# Tuning a minibinder against a bacterial CheW-like protein

The target was a bacterial CheW-like domain-containing protein.

Target sequence: MKPERNNNFQYITFRLARNLMGVDILDIREIIPCTRVTRIHLAPGFVMGLMNLRGRILTILDIAVLMGLEKQGKNSHSHIIVFKNTNVGFAVDQIGDLFDTGREKIESIPVNIDPRIQKYSDTIINLPDGVIMILNAGKIIACIRTEARALKEDL

Starting binder: SKELKELMEKYAEEFGKIAVELIMLFDKEASLEKKLESFKKTMIEAMAEMIKEEMPNVDEEEMEKELEKLAEEVKEELKKELQ

Folding the sequences together gives this model.
Amino acid sequence: MKPERNNNFQYITFRLARNLMGVDILDIREIIPCTRVTRIHLAPGFVMGLMNLRGRILTILDIAVLMGLEKQGKNSHSHIIVFKNTNVGFAVDQIGDLFDTGREKIESIPVNIDPRIQKYSDTIINLPDGVIMILNAGKIIACIRTEARALKEDL
Amino acid sequence: SKELKELMEKYAEEFGKIAVELIMLFDKEASLEKKLESFKKTMIEAMAEMIKEEMPNVDEEEMEKELEKLAEEVKEELKKELQ
Repeated sequence: MKPERNNNFQYITFRLARNLMGVDILDIREIIPCTRVTRIHLAPGFVMGLMNLRGRILTILDIAVLMGLEKQGKNSHSHIIVFKNTNVGFAVDQIGDLFDTGREKIESIPVNIDPRIQKYSDTIINLPDGVIMILNAGKIIACIRTEARALKEDL
Repeated sequence: SKELKELMEKYAEEFGKIAVELIMLFDKEASLEKKLESFKKTMIEAMAEMIKEEMPNVDEEEMEKELEKLAEEVKEELKKELQ
């Protein structure tokens, strides 16, 4: 029997370039192989393109590029993390393990971190041999919506 | 064909759900008209691939003609919404 600690906080971990990241498992609709993505001509480098998931059109973001991390080639991405309540997916380099932790291991992200990363991450988990940076998928997606709303106001 | 038009309408609806967010992600220095034209081109290319996967024997000339017409309509709708 596995007692008391398994139900605190759960994250799916993944790699973006050399960085270990995590997202709350409760935000994930599904994780799929990164296979076919249709390129978009005038799109910024962090927009990989469009993917058809059973008739739904997803916009696939290269999150490593968005956050200014070292970019790999197209074929370096192994999976897409698809989130609930959105048509956005995050391309990641490698899916890691489910990570369970207690609240005591979750710390606020340091204030001196690159603003681009700090914009999308509120917390970290310190490990003896590294750190897991917890991304807030809602903030990333909301930033996209904020840019769309601001453009409408300027028009 | 009837099957082609039904499939195109389904995918156009899905493209409508992502259009504004995607256009806002384009190069901010590009004009709205250039962004809309790039979206239209992307929509045609992606939908053509999706349709050929479901209807391998589709008349490609008919498909391309209908996609151009539909994508232009979507582009004009988006232009009104974003202006």

None of these binders was made or tested, so every structure and binding effect here is a prediction.

## Design 1

Should the starting binder, the first reference, carry alanine in place of Glu45 and asparagine in place of Leu82, its affinity was predicted to fall. Neither original residue had a lasting contact with the target. Ala45 only grazed the target's Thr38 and Asn82 made no stable contact, so the interface offered no explanation.

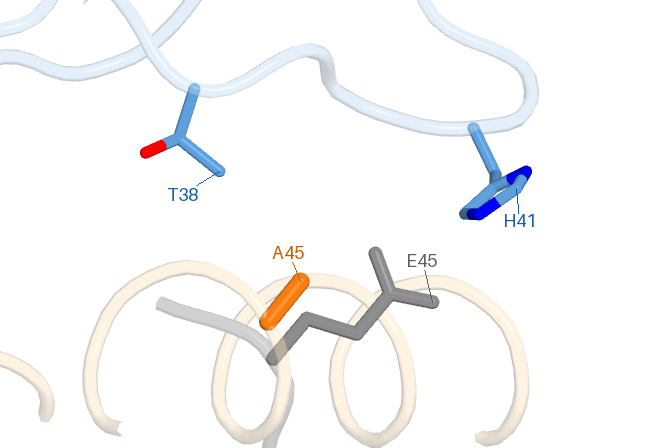
Alanine in place of Glu45 near the target's Thr38 and His41, with the old side chain gray, the new one orange and target residues blue. In every panel, a dashed line is a polar contact in that particular model; the description keeps to bonds found in a majority of the models.

## Design 2

With aspartate in place of Phe15 and asparagine in place of Glu81, predicted binding weakened sharply, and the binder could not be placed reliably. Phe15, on the first helix, had rested against the target's Leu50 and Ile57, while Glu81 had no regular partner. Putting a charge on that hydrophobic patch was the likelier problem.

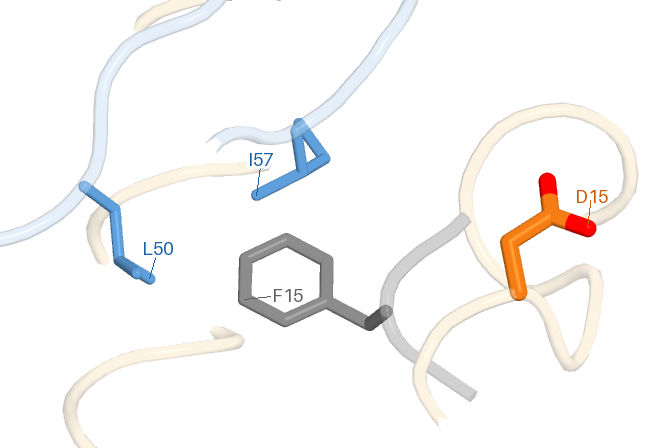
Aspartate in place of Phe15, laid onto the earlier design's pose, beside the target's Leu50 and Ile57.

## Design 3

Phenylalanine in place of Leu25 and lysine in place of Thr42, when introduced into the reference, shifted predicted binding very unfavorably. No trustworthy complex emerged. The binder's Leu25 had lain against the target's Ile144, and its Thr42 against Ile40. A bulky ring might have crowded the first site, or a long, charged side chain might have been ill suited to the second.

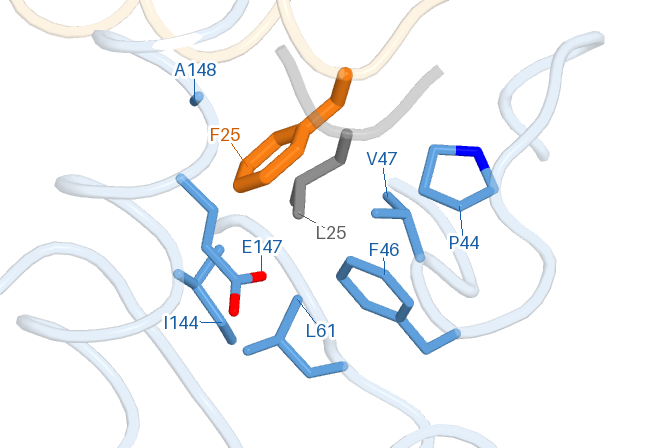
Phenylalanine in place of Leu25 among the target's Pro44, Phe46, Val47, Ile144 and Ala148.

## Design 4

Should the binder carry lysine in place of Glu14 and leucine in place of Glu21, its affinity was expected to drop steeply. Its position on the target became uncertain. Glu14 had skimmed the target's Gly55, Arg56 and Ile57, and Glu21 had formed a salt bridge with Arg145. Both mutations removed negative charge near a target arginine, which may have been the cost.

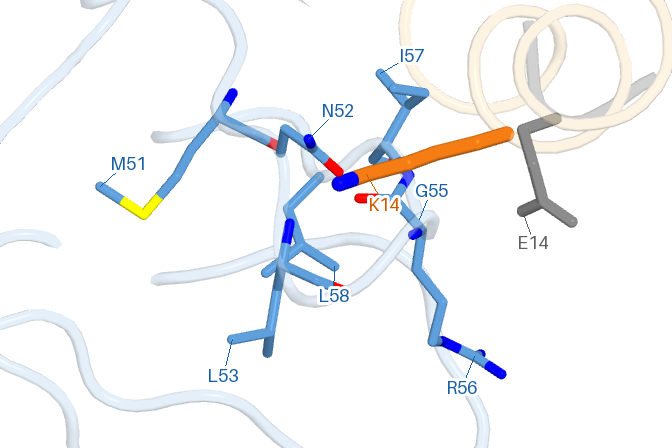
Lysine in place of Glu14, laid onto the earlier design's pose, near the target's Gly55, Arg56 and Ile57.

## Design 5

With threonine in place of Phe15 and histidine in place of Ala46, modelled binding weakened greatly and no dependable pose remained. Threonine probably covered the target's Leu50 and Ile57 less well than the ring had. Histidine also put a polar ring on the second helix, where alanine had met the target's Thr38, so either mutation could have contributed.

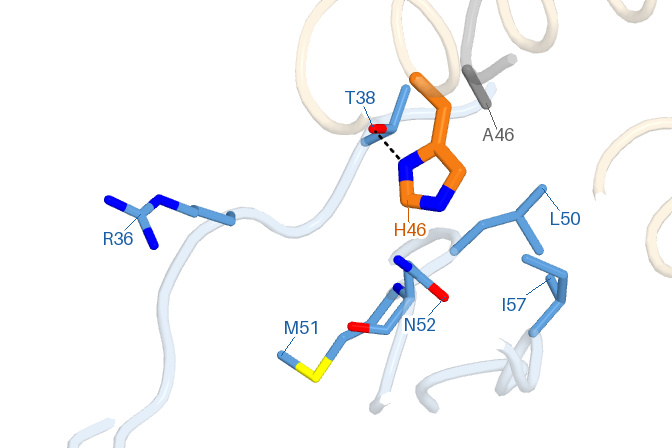
Histidine in place of Ala46 near the target's Arg36, Thr38, Leu50 and Asn52.

## Design 6

Phenylalanine in place of Leu22 and arginine in place of Lys28, when added to the reference, moved predicted binding unfavorably. Leu22 had nestled against the target's Ile40 and Leu50, whereas Phe22 reached Thr59 and Ile144. The binder's Leu25 lost its own contact with Ile144, suggesting that the ring displaced it.

In the binder's loop, Arg28 only brushed the target's Leu151, giving up the lysine's salt bridge to Glu147. A new hydrogen bond from the binder's Ser38 to the backbone of the target's His41 did not rescue the design.

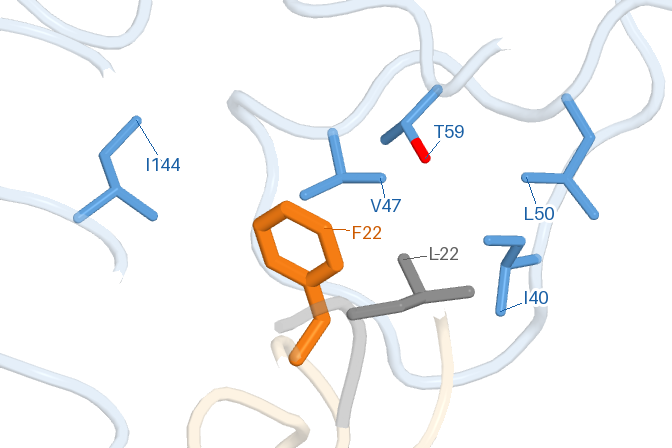
Phenylalanine in place of Leu22 among the target's Ile40, Leu50, Thr59 and Ile144.

## Design 7

Should the binder carry valine in place of Ile18 and aspartate in place of Glu21, its affinity was predicted to rise substantially. This design became the reference.

Val18 kept the target's Ile57 and Asn87 but let go of Leu50, and Asp21 only grazed Arg145 and Ala148, without the glutamate's salt bridge. The binder's Leu25 gained the target's Pro44, while its Glu49 lost a hydrogen bond to Thr38. These contacts did not readily explain the gain, though shorter side chains may have let the first helix settle more comfortably.

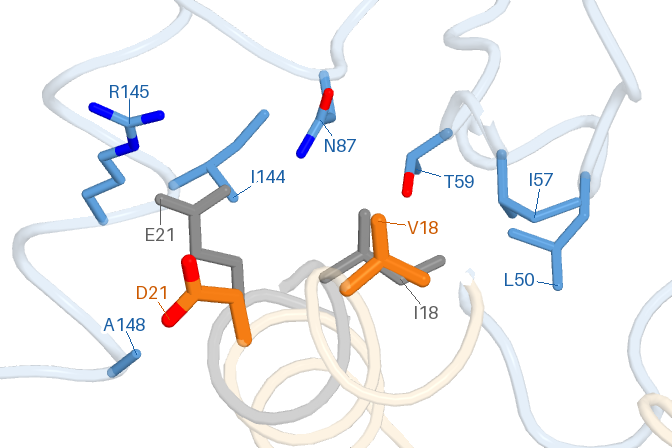
Valine in place of Ile18 and aspartate in place of Glu21, with the target's Leu50, Ile57, Asn87, Arg145 and Ala148.

## Design 8

With lysine in place of Glu9 and leucine in place of Met24, predicted binding improved, and both mutations were carried forward. Position 9 had no lasting target contact either way. Met24 had touched the target's Ala148 and Leu151, while Leu24 lay along Ala148, Arg149 and Lys152, whose long side chains offer nonpolar stems.

The binder's Asp21 settled against the target's Arg145 and its Leu25 against Ala148, while Lys28 traded the Glu147 salt bridge for contact with Leu151. A snugger fit along this target helix was a plausible cause, although the two mutations were never separated.

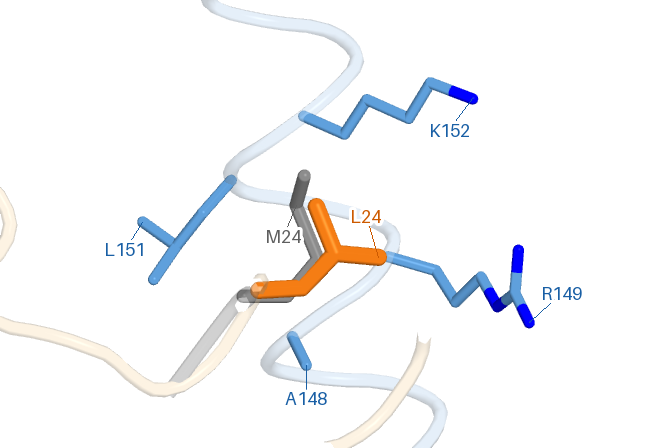
Leucine in place of Met24 beside the target's Ala148, Arg149, Leu151 and Lys152.

## Design 9

Aspartate in place of Glu14 and lysine in place of Glu53, when put into the reference, were computed to set binding back severely, leaving no credible pose. Glu14 had by then been resting on the target's Arg56 and Ile57, and Glu53 had formed a salt bridge with Arg36. Aspartate kept the charge but may have lacked the reach, while lysine would be expected to repel Arg36.

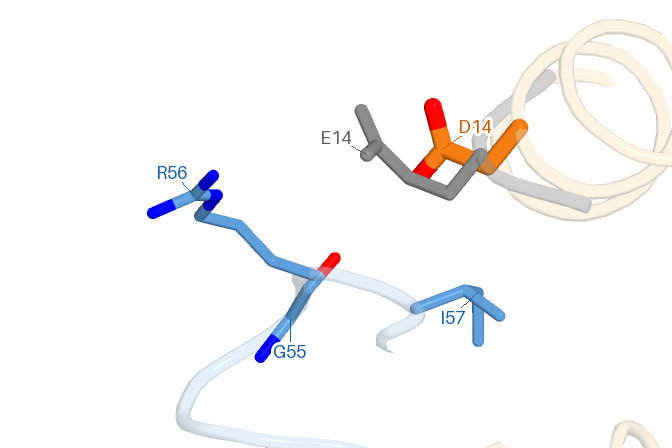
Aspartate in place of Glu14 near the target's Gly55, Arg56 and Ile57.

## Design 10

Should the binder carry methionine in place of Glu14 and asparagine in place of Asp27, its modelled affinity would fall a long way. The binding arrangement was unresolved. Methionine offered length but no charge beside the target's Arg56. Asp27 had hydrogen-bonded to the target's Leu42 backbone to backbone, which asparagine could also do, so any harm there was probably indirect.

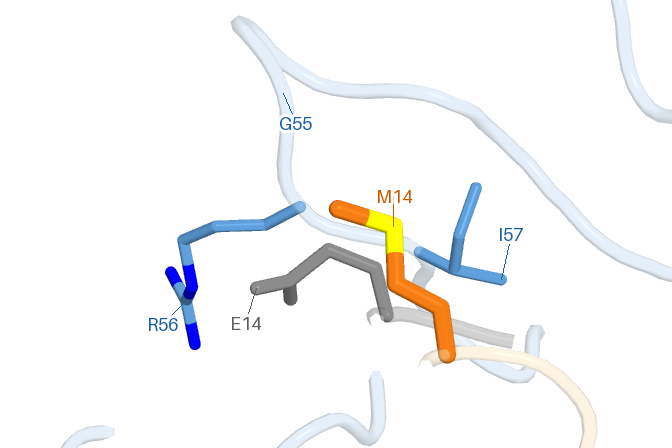
Methionine in place of Glu14 near the target's Gly55, Arg56 and Ile57.

## Design 11

With phenylalanine in place of Leu24 and isoleucine in place of Glu45, computed binding weakened markedly. Phe24 kept the target's Ala148 and Lys152 but not Arg149, and Ile45 met Thr38 just as the glutamate had. The binder's Ser38 gained its bond to the target's His41, but Leu25 lost the target's Phe46. The ring may have unsettled its neighbor, though the contact changes were modest for so large a drop.

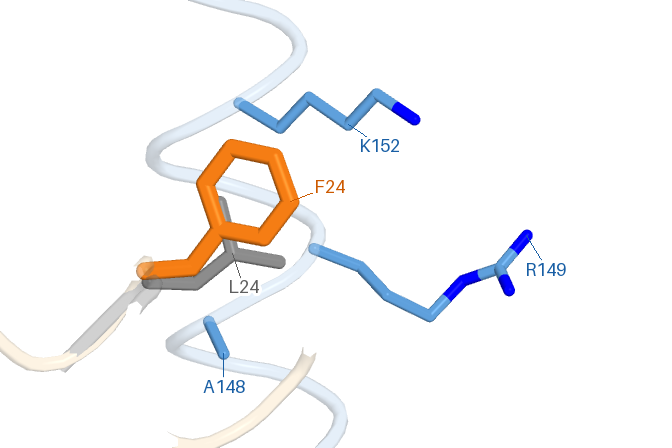
Phenylalanine in place of Leu24 beside the target's Ala148, Arg149 and Lys152.

## Design 12

Leucine in place of Lys17 and leucine in place of Met50, when built into the reference, shifted predicted binding strongly for the worse. Position 17 only skimmed the target's Asn87 either way. Met50 had spanned the target's Asn52 and Ile57, but the shorter, branched leucine reached only Asn52.

The binder's Val18 also lost the target's Ile57, Ala46 left Thr38, and Glu53 lost its salt bridge to Arg36. Methionine's reach may have helped keep both helices seated.

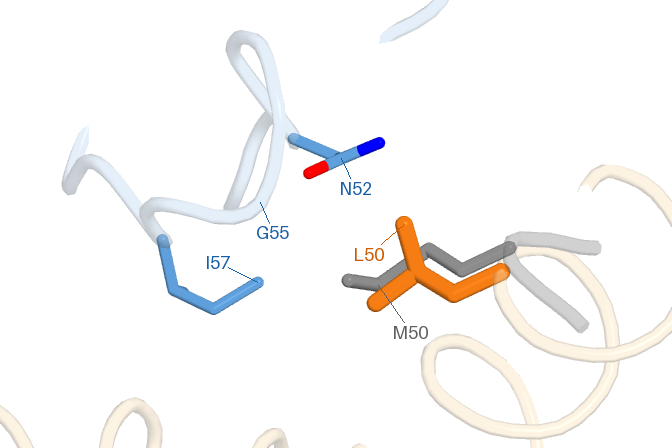
Leucine in place of Met50 near the target's Asn52, Gly55 and Ile57.

## Design 13

Should the binder carry glutamate in place of Tyr11 and phenylalanine in place of Leu22, its affinity was predicted to fall heavily. Tyr11 had only brushed the target's Gly55, whereas Glu11 sat against it and hydrogen-bonded to Asn52. Phe22, however, again swapped the target's Ile40 and Leu50 for Thr59 and Ile144.

The binder's Leu25 lost the target's Phe46 and Ile144 while gaining Glu147, and Lys28 lost Leu151. The echo of design 6 pointed toward crowding by the ring.

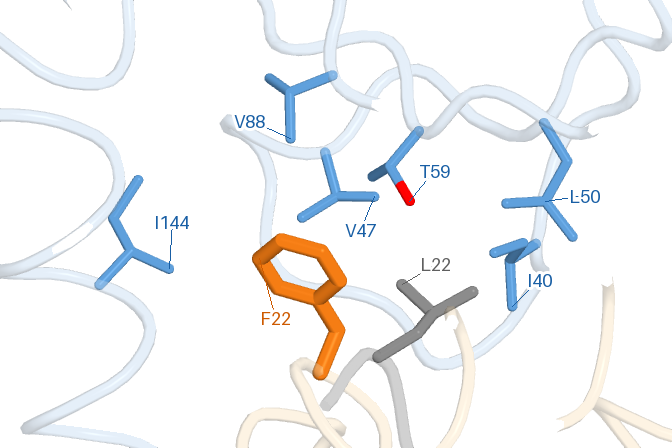
Phenylalanine in place of Leu22 among the target's Ile40, Val47, Leu50, Thr59 and Ile144.

## Design 14

With leucine in place of Glu14 and phenylalanine in place of Leu22, predicted binding deteriorated badly, and no pose could be trusted. Leucine removed the acid beside the target's Arg56, and phenylalanine enlarged the side chain facing Ile40 and Leu50. Both positions had featured in earlier setbacks, so neither could be singled out.

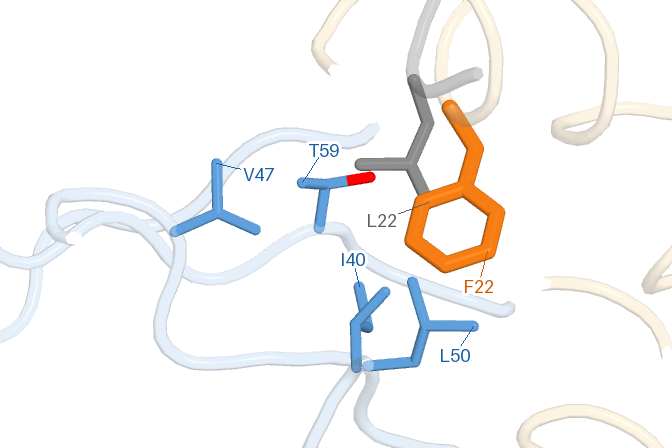
Phenylalanine in place of Leu22 near the target's Ile40, Val47, Leu50 and Thr59.

## Design 15

Glutamate in place of Asp21 and methionine in place of Phe26, when placed in the reference, left predicted binding about where it was. They were not kept. Asp21 had by then formed salt bridges with the target's Arg145 and Arg149, and glutamate retained only the former. Phe26 had covered the target's Ile40, Leu42 and Ala43, and methionine held only Leu42.

The binder's Val18 and Leu25 also shed contacts, while its Ser38 bonded to the target's His41. Both mutated positions seemed tolerant of similar chemistry, unless their effects cancelled.

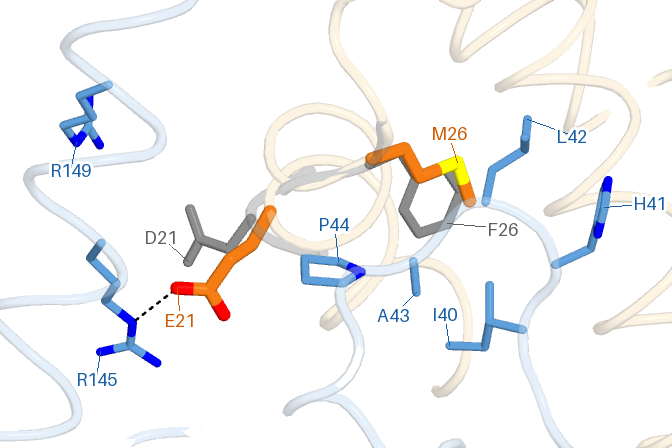
Methionine in place of Phe26 and glutamate in place of Asp21, with the target's Ile40, Leu42, Ala43, Arg145 and Arg149.

## Design 16

Should the binder carry glutamine in place of Phe15 and threonine in place of Leu22, its affinity was expected to plunge. No convincing complex formed in the prediction. Both original residues had leaned on the target's Leu50, with Phe15 also covering Ile57 and Leu22 covering Ile40. Polar replacements probably left this hydrophobic surface poorly matched.

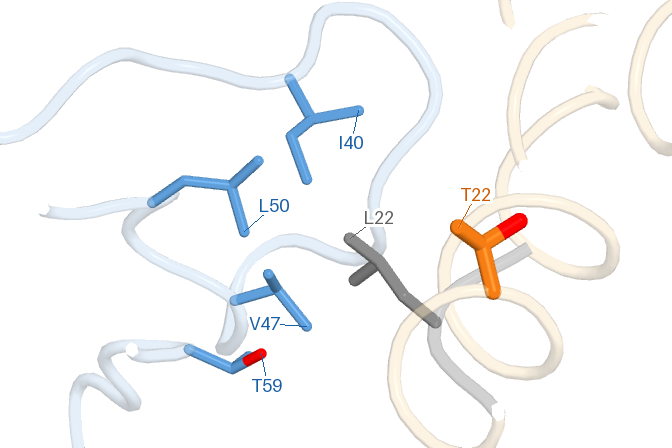
Threonine in place of Leu22 near the target's Ile40, Val47, Leu50 and Thr59.

## Design 17

With arginine in place of Lys35 and leucine in place of Ala46, modelled binding improved, making this the new reference. Arg35 stayed peripheral, grazing the target's Leu155 as well as Leu42. Leu46 kept alanine's contact with the target's Thr38 and extended to Leu50, plausibly filling spare room beside the hydrophobic patch.

The binder's Leu24 also gained the target's Leu155, Ala30 gained Leu42, and Ser38 bonded to the His41 backbone. That bond had appeared in weaker designs too, so it was unlikely to explain the gain alone.

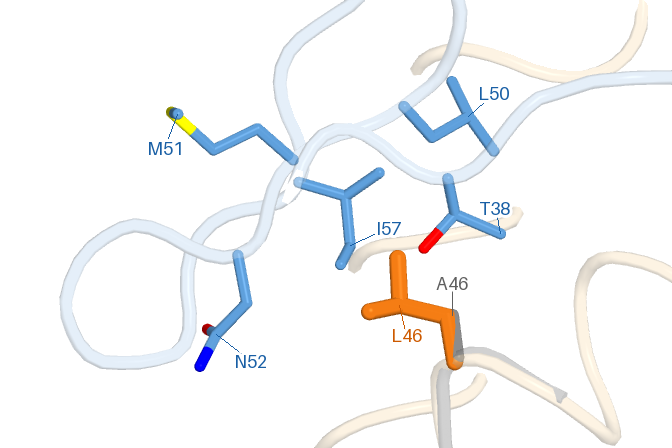
Leucine in place of Ala46 near the target's Thr38, Leu50, Asn52 and Ile57.

## Design 18

Threonine in place of Leu46 and asparagine in place of Glu49, when introduced into the reference, shifted predicted binding unfavorably. Thr46 hydrogen-bonded to the target's Thr38 but no longer reached Leu50, and Asn49 lost the glutamate's faint touch on Thr38. A polar bond seemed a poor exchange for leucine's hydrophobic contact.

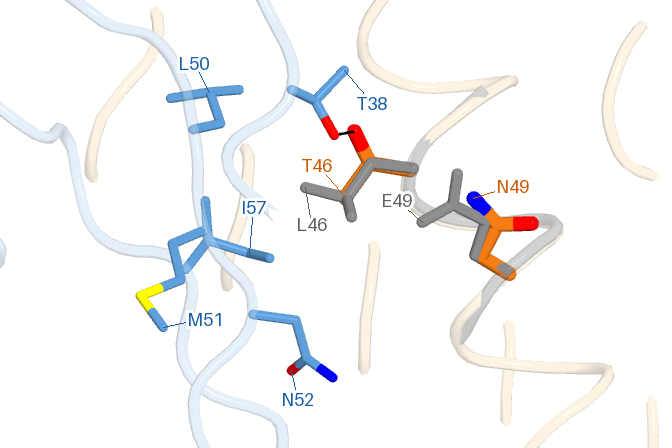
Threonine in place of Leu46 and asparagine in place of Glu49, near the target's Thr38 and Leu50.

## Design 19

Should the binder carry phenylalanine in place of Leu24 and glutamate in place of Leu46, its affinity was predicted to fall sharply. Phe24 exchanged the target's Arg149 for Leu151. Glu46 formed a salt bridge with the target's Arg36 and a hydrogen bond with Thr38, but abandoned Leu50.

The binder's Glu49 gained contact with Arg36, while Asp21 lost its salt bridge to Arg149 and Glu81 its backbone hydrogen bond to the target's Lys152. The new polar bonds apparently could not offset these losses.

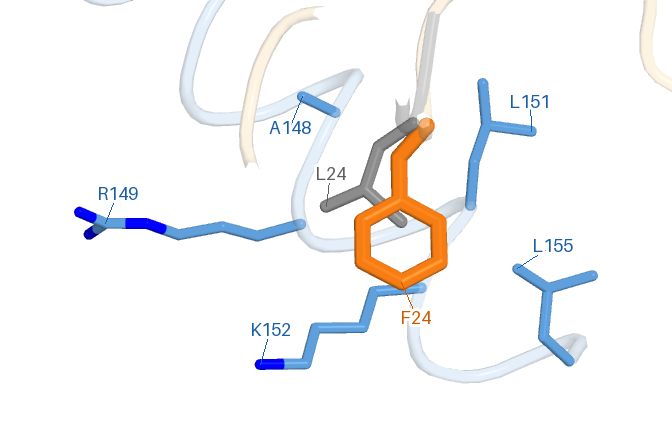
Phenylalanine in place of Leu24 beside the target's Ala148, Arg149, Leu151, Lys152 and Leu155.

## The final binder

Design 17 was the best overall, with a confidently modelled interface and far better predicted binding than the start. It carried Lys9, Val18, Asp21, Leu24, Arg35 and Leu46.

Final sequence: SKELKELMKKYAEEFGKVAVDLILLFDKEASLEKRLESFKKTMIELMAEMIKEEMPNVDEEEMEKELEKLAEEVKEELKKELQ

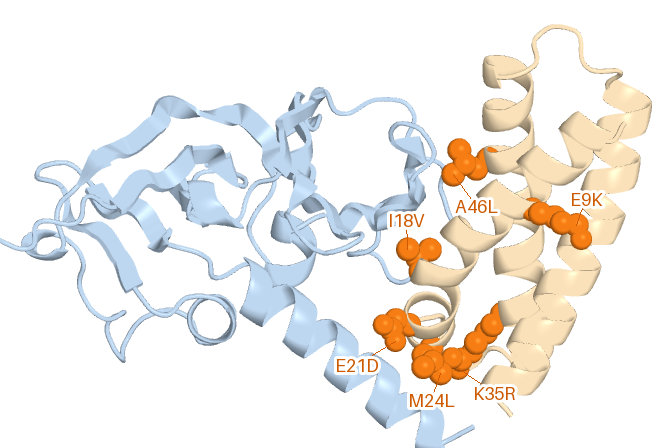
The final complex, with the target pale blue, the binder pale orange and side chains that differ from the start as orange spheres.

## What this target wants

Mutations came in pairs, so preferences at single positions are inferences. The predictions favored a well-fitted hydrophobic core over the target's Ile40, Leu50 and Ile57, supplied by the binder's Phe15, Val18, Leu22, Leu46 and Met50. The binder's Leu24 and Leu25 extended it along the target helix around Ala148, and its Phe26 covered the target's Leu42 loop, where methionine also seemed acceptable.

Around that core, the predictions favored acids facing the target's arginines: Glu14 by Arg56, aspartate or glutamate at position 21 by Arg145, and Glu53 by Arg36.

They disfavored designs with polar residues at binder positions 15, 22 or 46, phenylalanine at 22, 24 or 25, leucine at 50, or any tested replacement for Glu14. Extra hydrogen bonds and salt bridges did not rescue designs that gave up hydrophobic fit.